Mutations in a helical minibinder against a Neisseria VanZ family protein

The site on this Neisseria VanZ family protein poses a problem of matching mixed chemistry. Its helices expose a broad aromatic and aliphatic surface, with loops and charged groups around the edges. A binder must cover the nonpolar area while leaving polar groups access to water or a bonding partner. The starting design is a 71-residue minibinder that contacts the site through two helices.

Target sequence: MLTPTIPRNRWLLFSVLWLTAMLYQLLQESSGGTAPFPHFDKIAHFAIFFAQFWLLSKIWLNERYNIPIRSLVITAVCLAAVTETAQALFTNTRQGDWLDAIADIAGATTALWLAQKVQNAHRNI

Starting binder sequence: QKKKKKDDDDLEKKITKIPFSIFLKLYLFLLKYLKKLKKDAPKNPEAKAEAAALARFTLFLSFFLFILLQD

In silico complex, binder last:
């Protein structure tokens, strides 16, 4: 079994807290609510996943370690799939909205891309 | 060796502030939009529901901004 070494610092705590808050927010989403403006749902999915993966990346950046990009991308895809499935089942509204999953993954990958730029600032090239 | 460490630290700080700057702008925009919706809410039950949803998301974003201030 291969898992990345996870440094124990405050960013791990913040990442866990954000994950808990995200899951709570998603479970509170009601299919009966109306969006305050077009594409609000996509913006929300993007922003939430961006924040989650930025905080996760800080765990390694704080210690000047390499970010486990492959593991985090896999995590992002899995998390997006799980959260979209849970929302579809709980809302009972018959939508598998692939655009939500795309927004999730786009948010996560944008955060990781930006975090990689920080990591590259540390490299000796 | 000193030069590389100093240059990396400066670039790191600049890039690290990008997410805070972006999310702060989004947060302020959403606050303005929320005030607009709340002004309309007494007259329109749909606007009231929209304001509640936006308020919850905006509060969630403020949590992220607070976390980033701990950097």
């Amino acid at each position: 079994m291969l898992t990345p070494t996870i440094p124990r610092n405050r960013w791990l705590l913040f990442s866990v807290l954000w994950l808990t808050a995200m899951l709570y927010q998603l479970l509170q989403e009601s299919s009966g609510g109306t969006a305050p403006f077009p594409h609000f749902d996509k913006i929300a999915h993007f922003a939430i996943f961006f924040a989650q993966f930025w905080l996760l990346s800080k765990i390694w950046l704080n210690e000047r370690y390499n970010i486990p990009i492959r593991s985090l991308v896999i995590t992002a895809v899995c998390l997006a799939a799980v959260t979209e499935t849970a929302q579809a089942l709980f809302t009972n509204t018959r939508q598998g909205d692939w655009l939500d999953a795309i927004a999730d993954i786009a948010g996560a990958t944008t955060a990781l891309w930006l975090a990689q730029k920080v990591q590259n600032a540390h490299r000796n090239i | 060796q000193k030069k590389k460490k100093k240059d990396d630290d400066d670039l790191e700080k600049k890039i690290t502030k990008i997410p805070f700057s972006i999310f702060l702008k989004l947060y302020l925009f959403l606050l303005k939009y929320l005030k607009k919706l709340k002004k309309d809410a007494p007259k329109n039950p749909e606007a009231k529901a929209e304001a509640a949803a936006l308020a919850r998301f905006t509060l969630f974003l403020s949590f992220f901004l607070f976390i980033l201030l701990q950097d």

All structures and binding effects described here are computed estimates, and none has been tested by experiment. Mutations are always in the binder, and each design is compared with the parent sequence, meaning the best one up to that point.

1. The first design carries L30M and I67A, which are predicted to help binding. Binder residue 30 moves from target F37 to F40, while the smaller A67 keeps target F14 and gives up L55. Binder F29 also gains packing against target P36 and F37. A better fit along this loop may contribute, although the two mutations cannot be separated. Both enter the parent sequence.

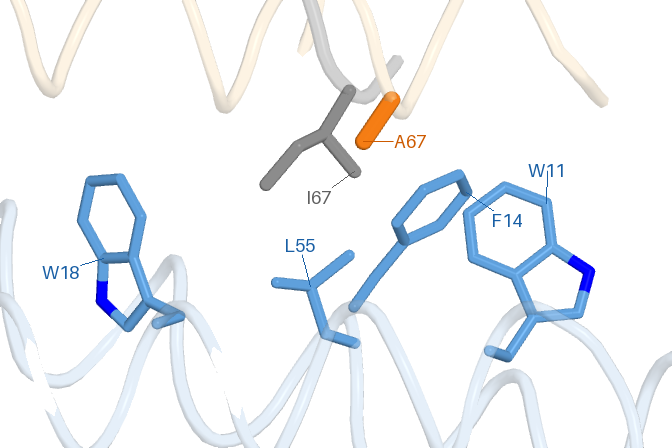
I67A near target W11, F14, W18 and L55, with the old side chain in gray, the new one in orange and target residues in blue. Each close-up shows one of several predicted models, with close polar atoms joined by dashes; the description keeps to bonds found in a majority of the models.

2. With F23R and F57Y included, the binder is expected to fall far below the parent sequence. No reliable bound arrangement emerges. In the parent, F23 lies against target A47, F50 and A51, and F57 against target F40, A44 and I48. Burying a charge or a hydroxyl in these nonpolar patches is probably costly, and either could be responsible. Neither is retained.

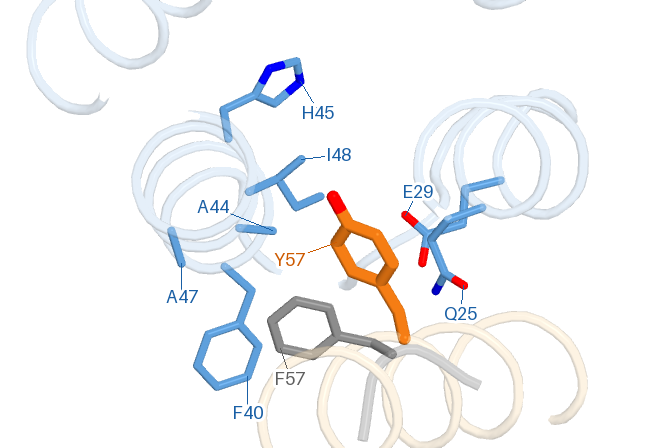
F57Y beside target F40, A44, A47 and I48.

3. The outcome of P19T, M30K and Y33Q is a predicted loss of binding. T19 keeps target F50 but loses W54, and K30 trades packing on target F40 for a salt bridge with D41. Q33 abandons the tyrosine's packing and backbone hydrogen bonds along the target's T34–P36 loop. The binder shifts, and the new charge pairing apparently fails to compensate. The parent sequence stands.

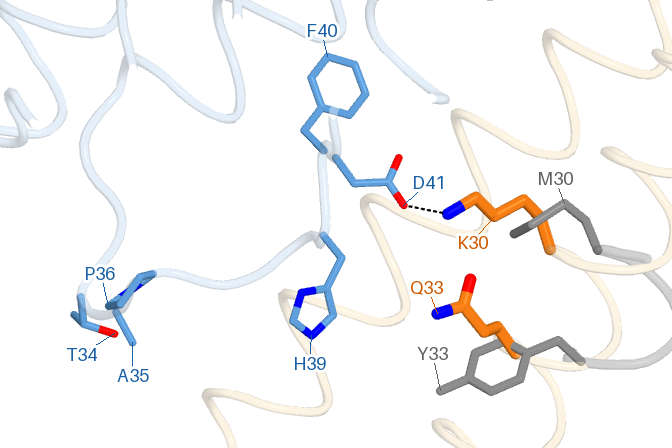
Y33Q and M30K near target T34, A35, P36, F40 and D41.

4. For K5D and Y33E, modeled engagement of the target is essentially unchanged. Binder residue 5 has no persistent contact in either form. E33 loses the tyrosine's loop hydrogen bonds but rests against target F37, while binder M30 and L37 gain loop contacts. This edge seems able to repack without the tyrosine. The mutations are not carried forward.

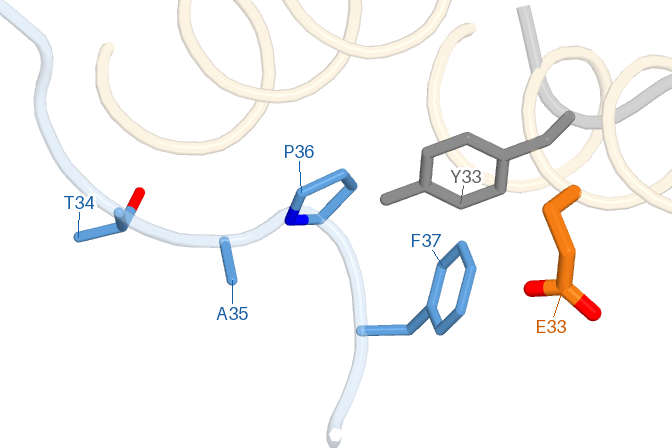
Y33E beside target T34, A35, P36 and F37.

5. Next come F63Y and A67D, which are predicted to hurt binding severely. The model cannot place this binder with confidence. Parent F63 covers target F14, L17 and W18, and A67 also touches that F14. A hydroxyl and a carboxylate would plausibly lose water here without finding partners, the charge being the likelier problem. Both are discarded.

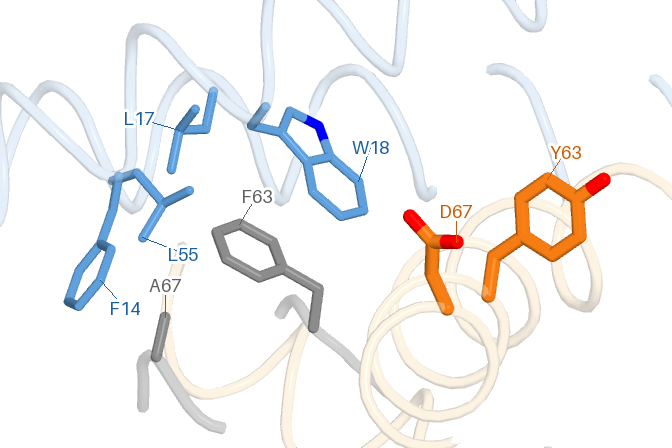
F63Y and A67D laid onto the earlier design's pose, near target F14, L17, W18 and L55.

6. As long as E12A and R56Y are included, the binder is expected to underperform the parent sequence by a wide margin. Its position on the target becomes uncertain. Parent E12 hydrogen-bonds to target H122 and packs against V118, while R56 hydrogen-bonds to target Q25 and lies along Y24. These polar links may help align the two helices, but their separate importance is unresolved. The parent is kept.

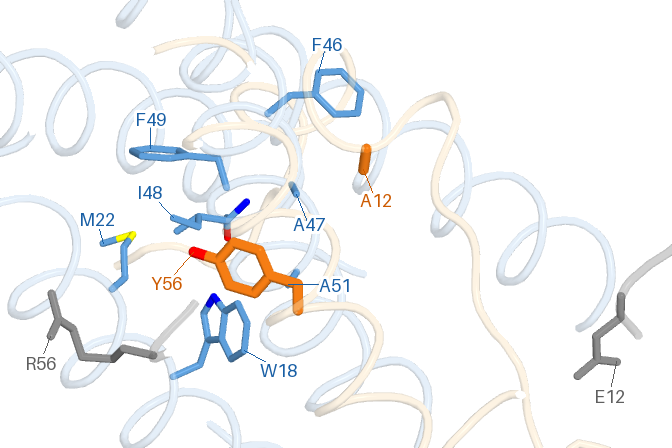
R56Y and E12A laid onto the earlier design's pose, with target W18, M22, F46, A47, I48, F49 and A51.

7. The outcome of F23L and L68F is a large loss of computed binding. L23 retains target F50 but no longer reaches A47 or A51. L68 only grazes target W11 and W54, and its larger replacement finds no lasting contact. Binder E12 also loses target H122. Hydrophobicity alone may be insufficient at position 23, though F68 could share responsibility. Both are dropped.

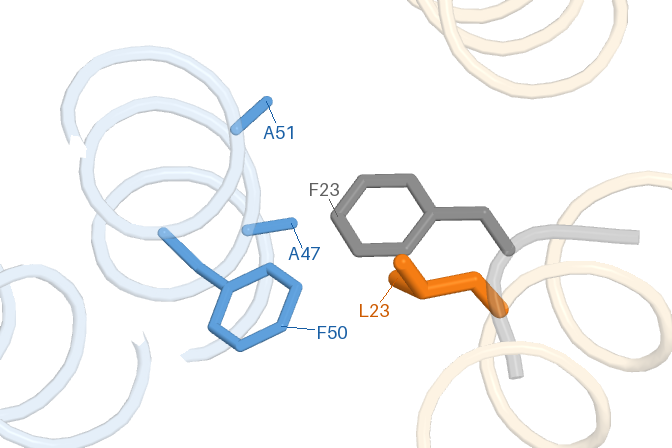
F23L against target A47, F50 and A51.

8. With K4I, D8S and F60V, predicted engagement declines. Residue 4 remains marginal, while S8 hydrogen-bonds to the backbone of target A121 and packs against I125. V60 keeps target W18 and A21 but loses Q25, as does the hydrogen bond from binder R56. Valine is probably too short to span this surface. The parent sequence is unchanged.

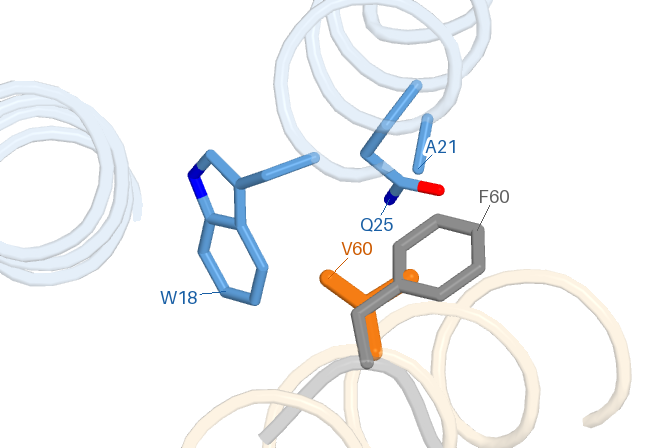
F60V near target W18, A21 and Q25.

9. The combination of T16S, E50D and F63M is not predicted to change binding appreciably. Residue 16 stays in faint contact with target W54 and V118. D50 exchanges hydrogen bonds with target S30–G32 for one with T34, and touches P36. M63 loses the ring's packing on target F14, L17 and W18. The contacts do not clearly explain why this is tolerated, and none of the mutations is adopted.

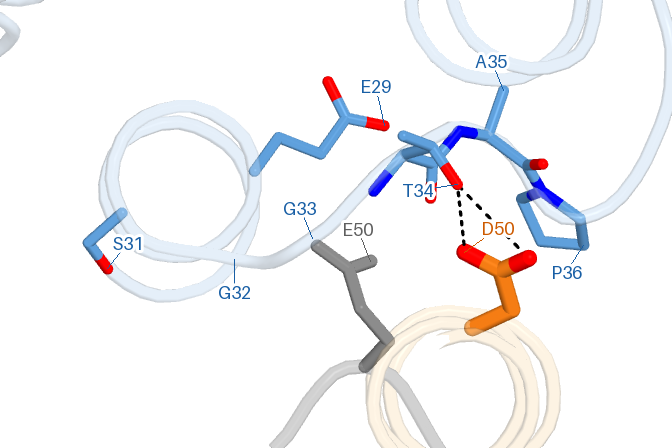
E50D beside the target segment from S31 to P36.

10. With D8A, F60M and D71Q included, the binder is expected to outbind the parent sequence. A8 moves from target A121 and N124 to H122 and I125. M60 preserves contact with target W18, A21 and Q25 and adds M22, perhaps because its flexible chain follows the surface. Q71 replaces a salt bridge to target K58 with packing, keeps W11 and hydrogen-bonds to W54. Any of these may contribute, and all three join the parent.

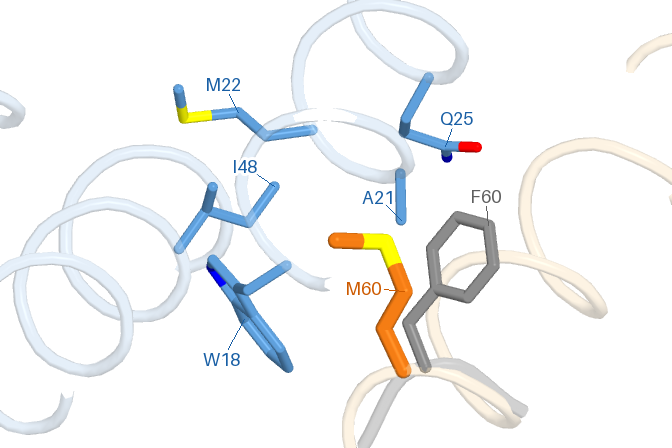
F60M among target W18, A21, M22, Q25 and I48.

11. The outcome of K5R, A53Q and F57A is weaker predicted binding. R5 holds no lasting contact, and Q53 preserves the backbone hydrogen bond to target Q25. A57, however, leaves target F40, A44 and I48 and only brushes Q25. The space vacated by the ring is the likeliest cause. The parent is retained.

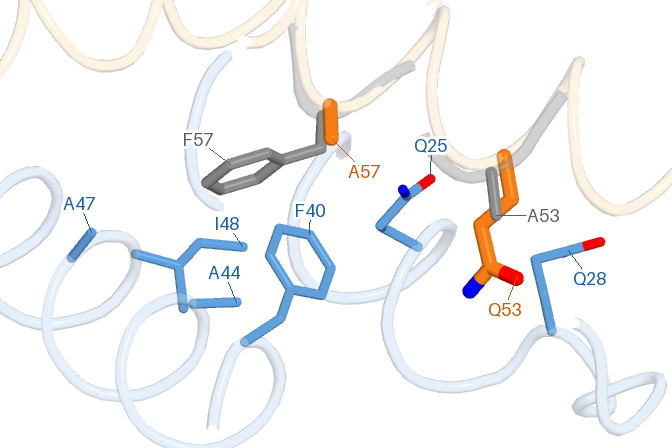
F57A and A53Q near target Q25, F40, A44 and I48.

12. For M30V and A67V, the modeled effect on engagement is a loss. V30 keeps target F40 but loses P36. V67 adds target W11 to F14, yet neighboring binder L68 loses target W54. Shorter reach at position 30 or branched bulk at 67 could be responsible. Neither mutation is kept.

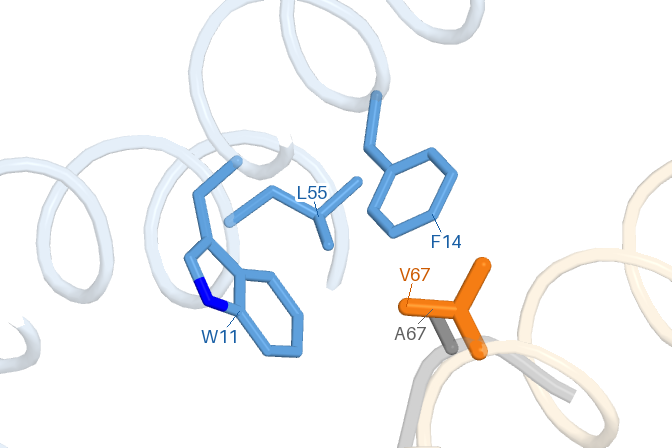
A67V near target W11, F14 and L55.

13. P19I and F29V together are predicted to leave binding about the same. I19 adds target W54 to F50, while V29 keeps target F37 and loses P36. Binder I15, T16 and F64 also shed some packing. The gains and losses may cancel, and the parent sequence stays in place.

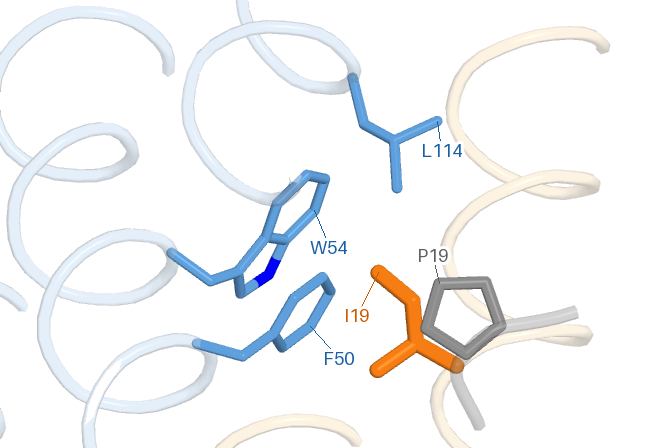
P19I near target F50, W54 and L114.

14. With T16S and F66Y included, the binder is expected to track the parent sequence closely. Removing the threonine methyl loosens contact with target W54, and residue 66 only skims target F14 with either ring. The added hydroxyl is presumably peripheral enough to remain solvated. Neither change is adopted.

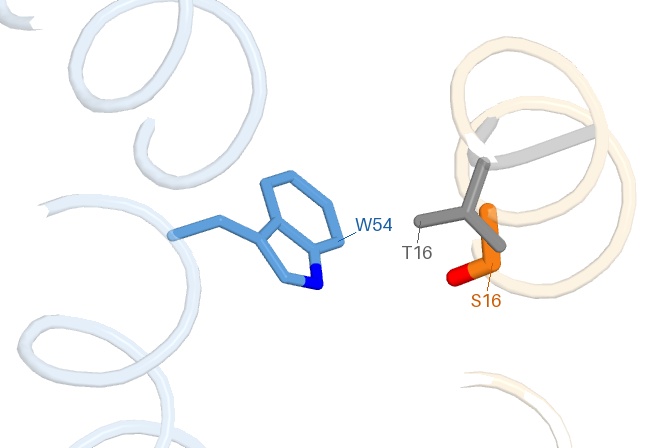
T16S beside target W54.

15. The outcome of K4F, F57L and M60D is a steep fall in predicted binding. Residue 4 still touches target I125, but L57 retains only target F40, and D60 only target W18. Binder R56 switches its hydrogen bond from target Q25 to Q28. Reduced central packing and a carboxylate on a largely nonpolar surface probably compound each other. The design is set aside.

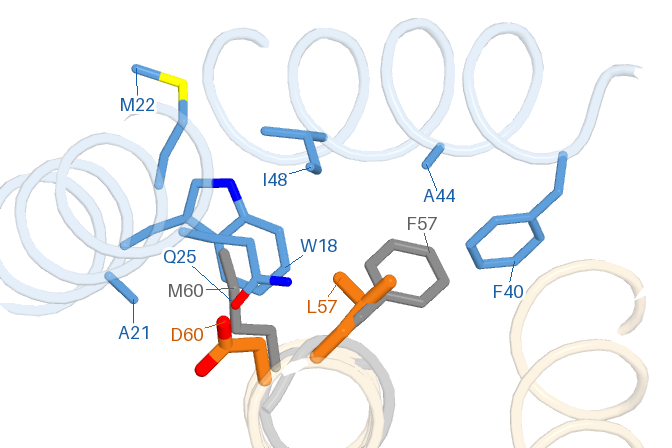
F57L and M60D near target W18, A21, M22, Q25, F40, A44 and I48.

16. With R56T and M60F, computed engagement weakens. T56 keeps target Y24 but loses Q28 and the hydrogen bond to Q25. The restored F60 touches target Y24 in place of M22. The result fits a benefit from long, flexible side chains at these positions without showing which matters more. The parent keeps R56 and M60.

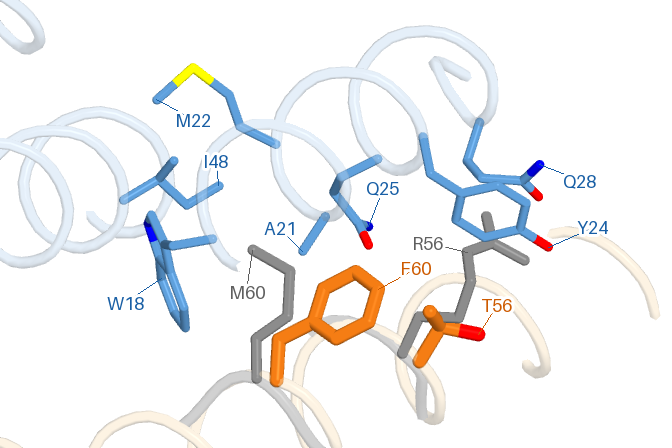
M60F and R56T near target W18, M22, Y24, Q25 and Q28.

17. The pair F29Y and F57L is predicted to hurt binding. Y29 keeps target F37 and converts packing on P36 into a hydrogen bond to its backbone. L57 reaches target F40 and I48 but misses A44. As in designs 11 and 15, a smaller residue 57 accompanies a predicted loss, suggesting that the ring fills this patch better. Both mutations are dropped.

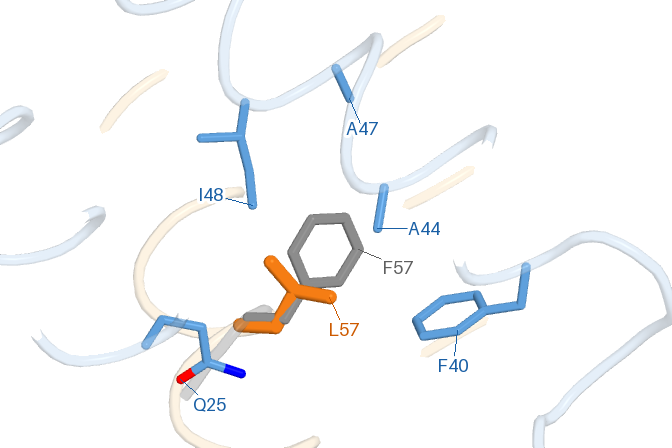
F57L near target F40, A44, A47 and I48.

18. As long as E50Q and A53E are included, the binder is expected to outperform the parent sequence. Q50 leaves target S31 and G33 to hydrogen-bond with T34 and the A35 backbone, packing against A35 and P36. Its amide can donate as well as accept hydrogen bonds, which may suit this loop. E53 keeps the backbone bond to target Q25 and adds packing on F40, despite approaching the like-charged target D41. Both are carried forward.

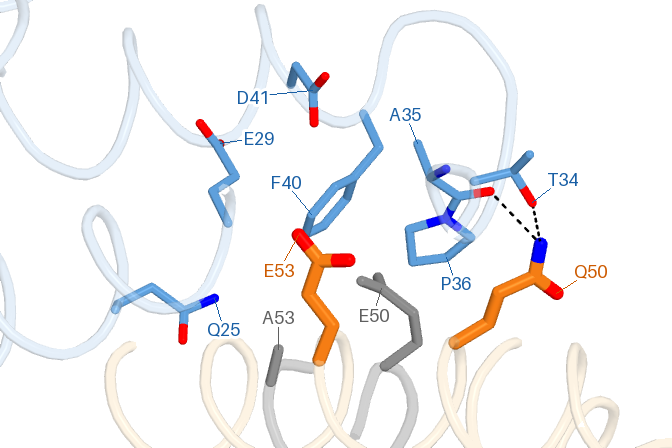
E50Q and A53E near target Q25, T34, A35, P36, F40 and D41.

19. The outcome of L11Y and K13R is no real change in predicted binding. Y11 adds target K117 to A121, but binder I15 loses that same lysine. Residue 13 stays off the target, and binder E12 switches its salt bridge from target R64 to K58. Contacts appear to be redistributed without net benefit, so the parent stands.

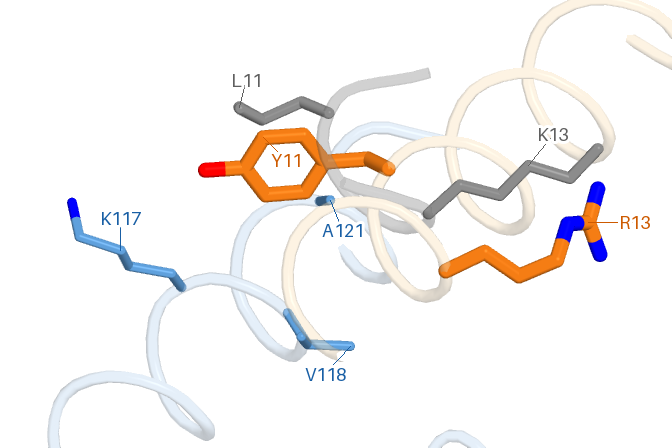
L11Y near target K117, V118 and A121.

The best overall is design 18, which accumulates D8A, L30M, E50Q, A53E, F60M, I67A and D71Q. It is predicted to bind far better than the starting design, and its interface is modeled with confidence.

Final binder sequence: QKKKKKDADDLEKKITKIPFSIFLKLYLFMLKYLKKLKKDAPKNPEAKAQAAELARFTLMLSFFLFALLQQ

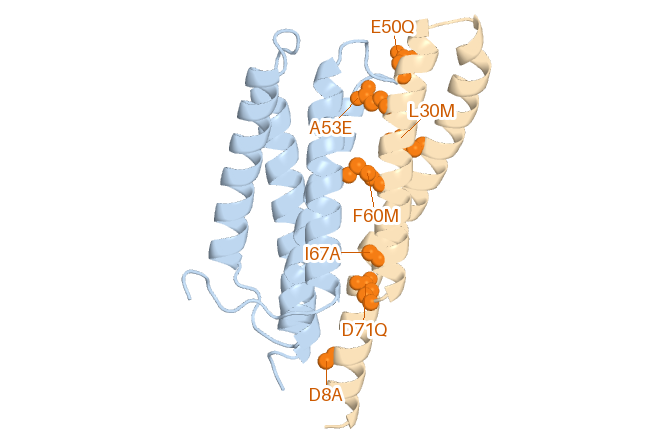
The final complex, with the target in pale blue, the binder in pale orange and side chains that differ from the start as orange spheres.

Because every design changes several residues, preferences at individual positions remain inferences. The predictions favor a nonpolar core with binder F23 on target A47 and F50, F57 on target F40, A44 and I48, and a long, flexible M60 across target W18, A21, M22 and Q25. Binder I15 on target L114 and V118, and F64 on target W18, W54 and L55, extend this core, although neither is varied. Near target F14, the favored combination is a small A67 and a nonpolar residue 63.

Around the core, the predictions favor methionine at binder position 30 against target F37 and F40, and polar side chains with defined partners: E12 with target H122 and R64, Q50 with target T34 and A35, R56 with target Q25, and Q71 with target W54. Binder A8 and E53 add packing on target I125 and F40, respectively, while binder positions 5, 13, 16 and 66 appear tolerant. The changes to avoid are smaller side chains at binder positions 23, 57 and 60, charges at 23, 60 and 67, hydroxyls on the rings at 57 and 63, and removal of the polar links at 12 and 56.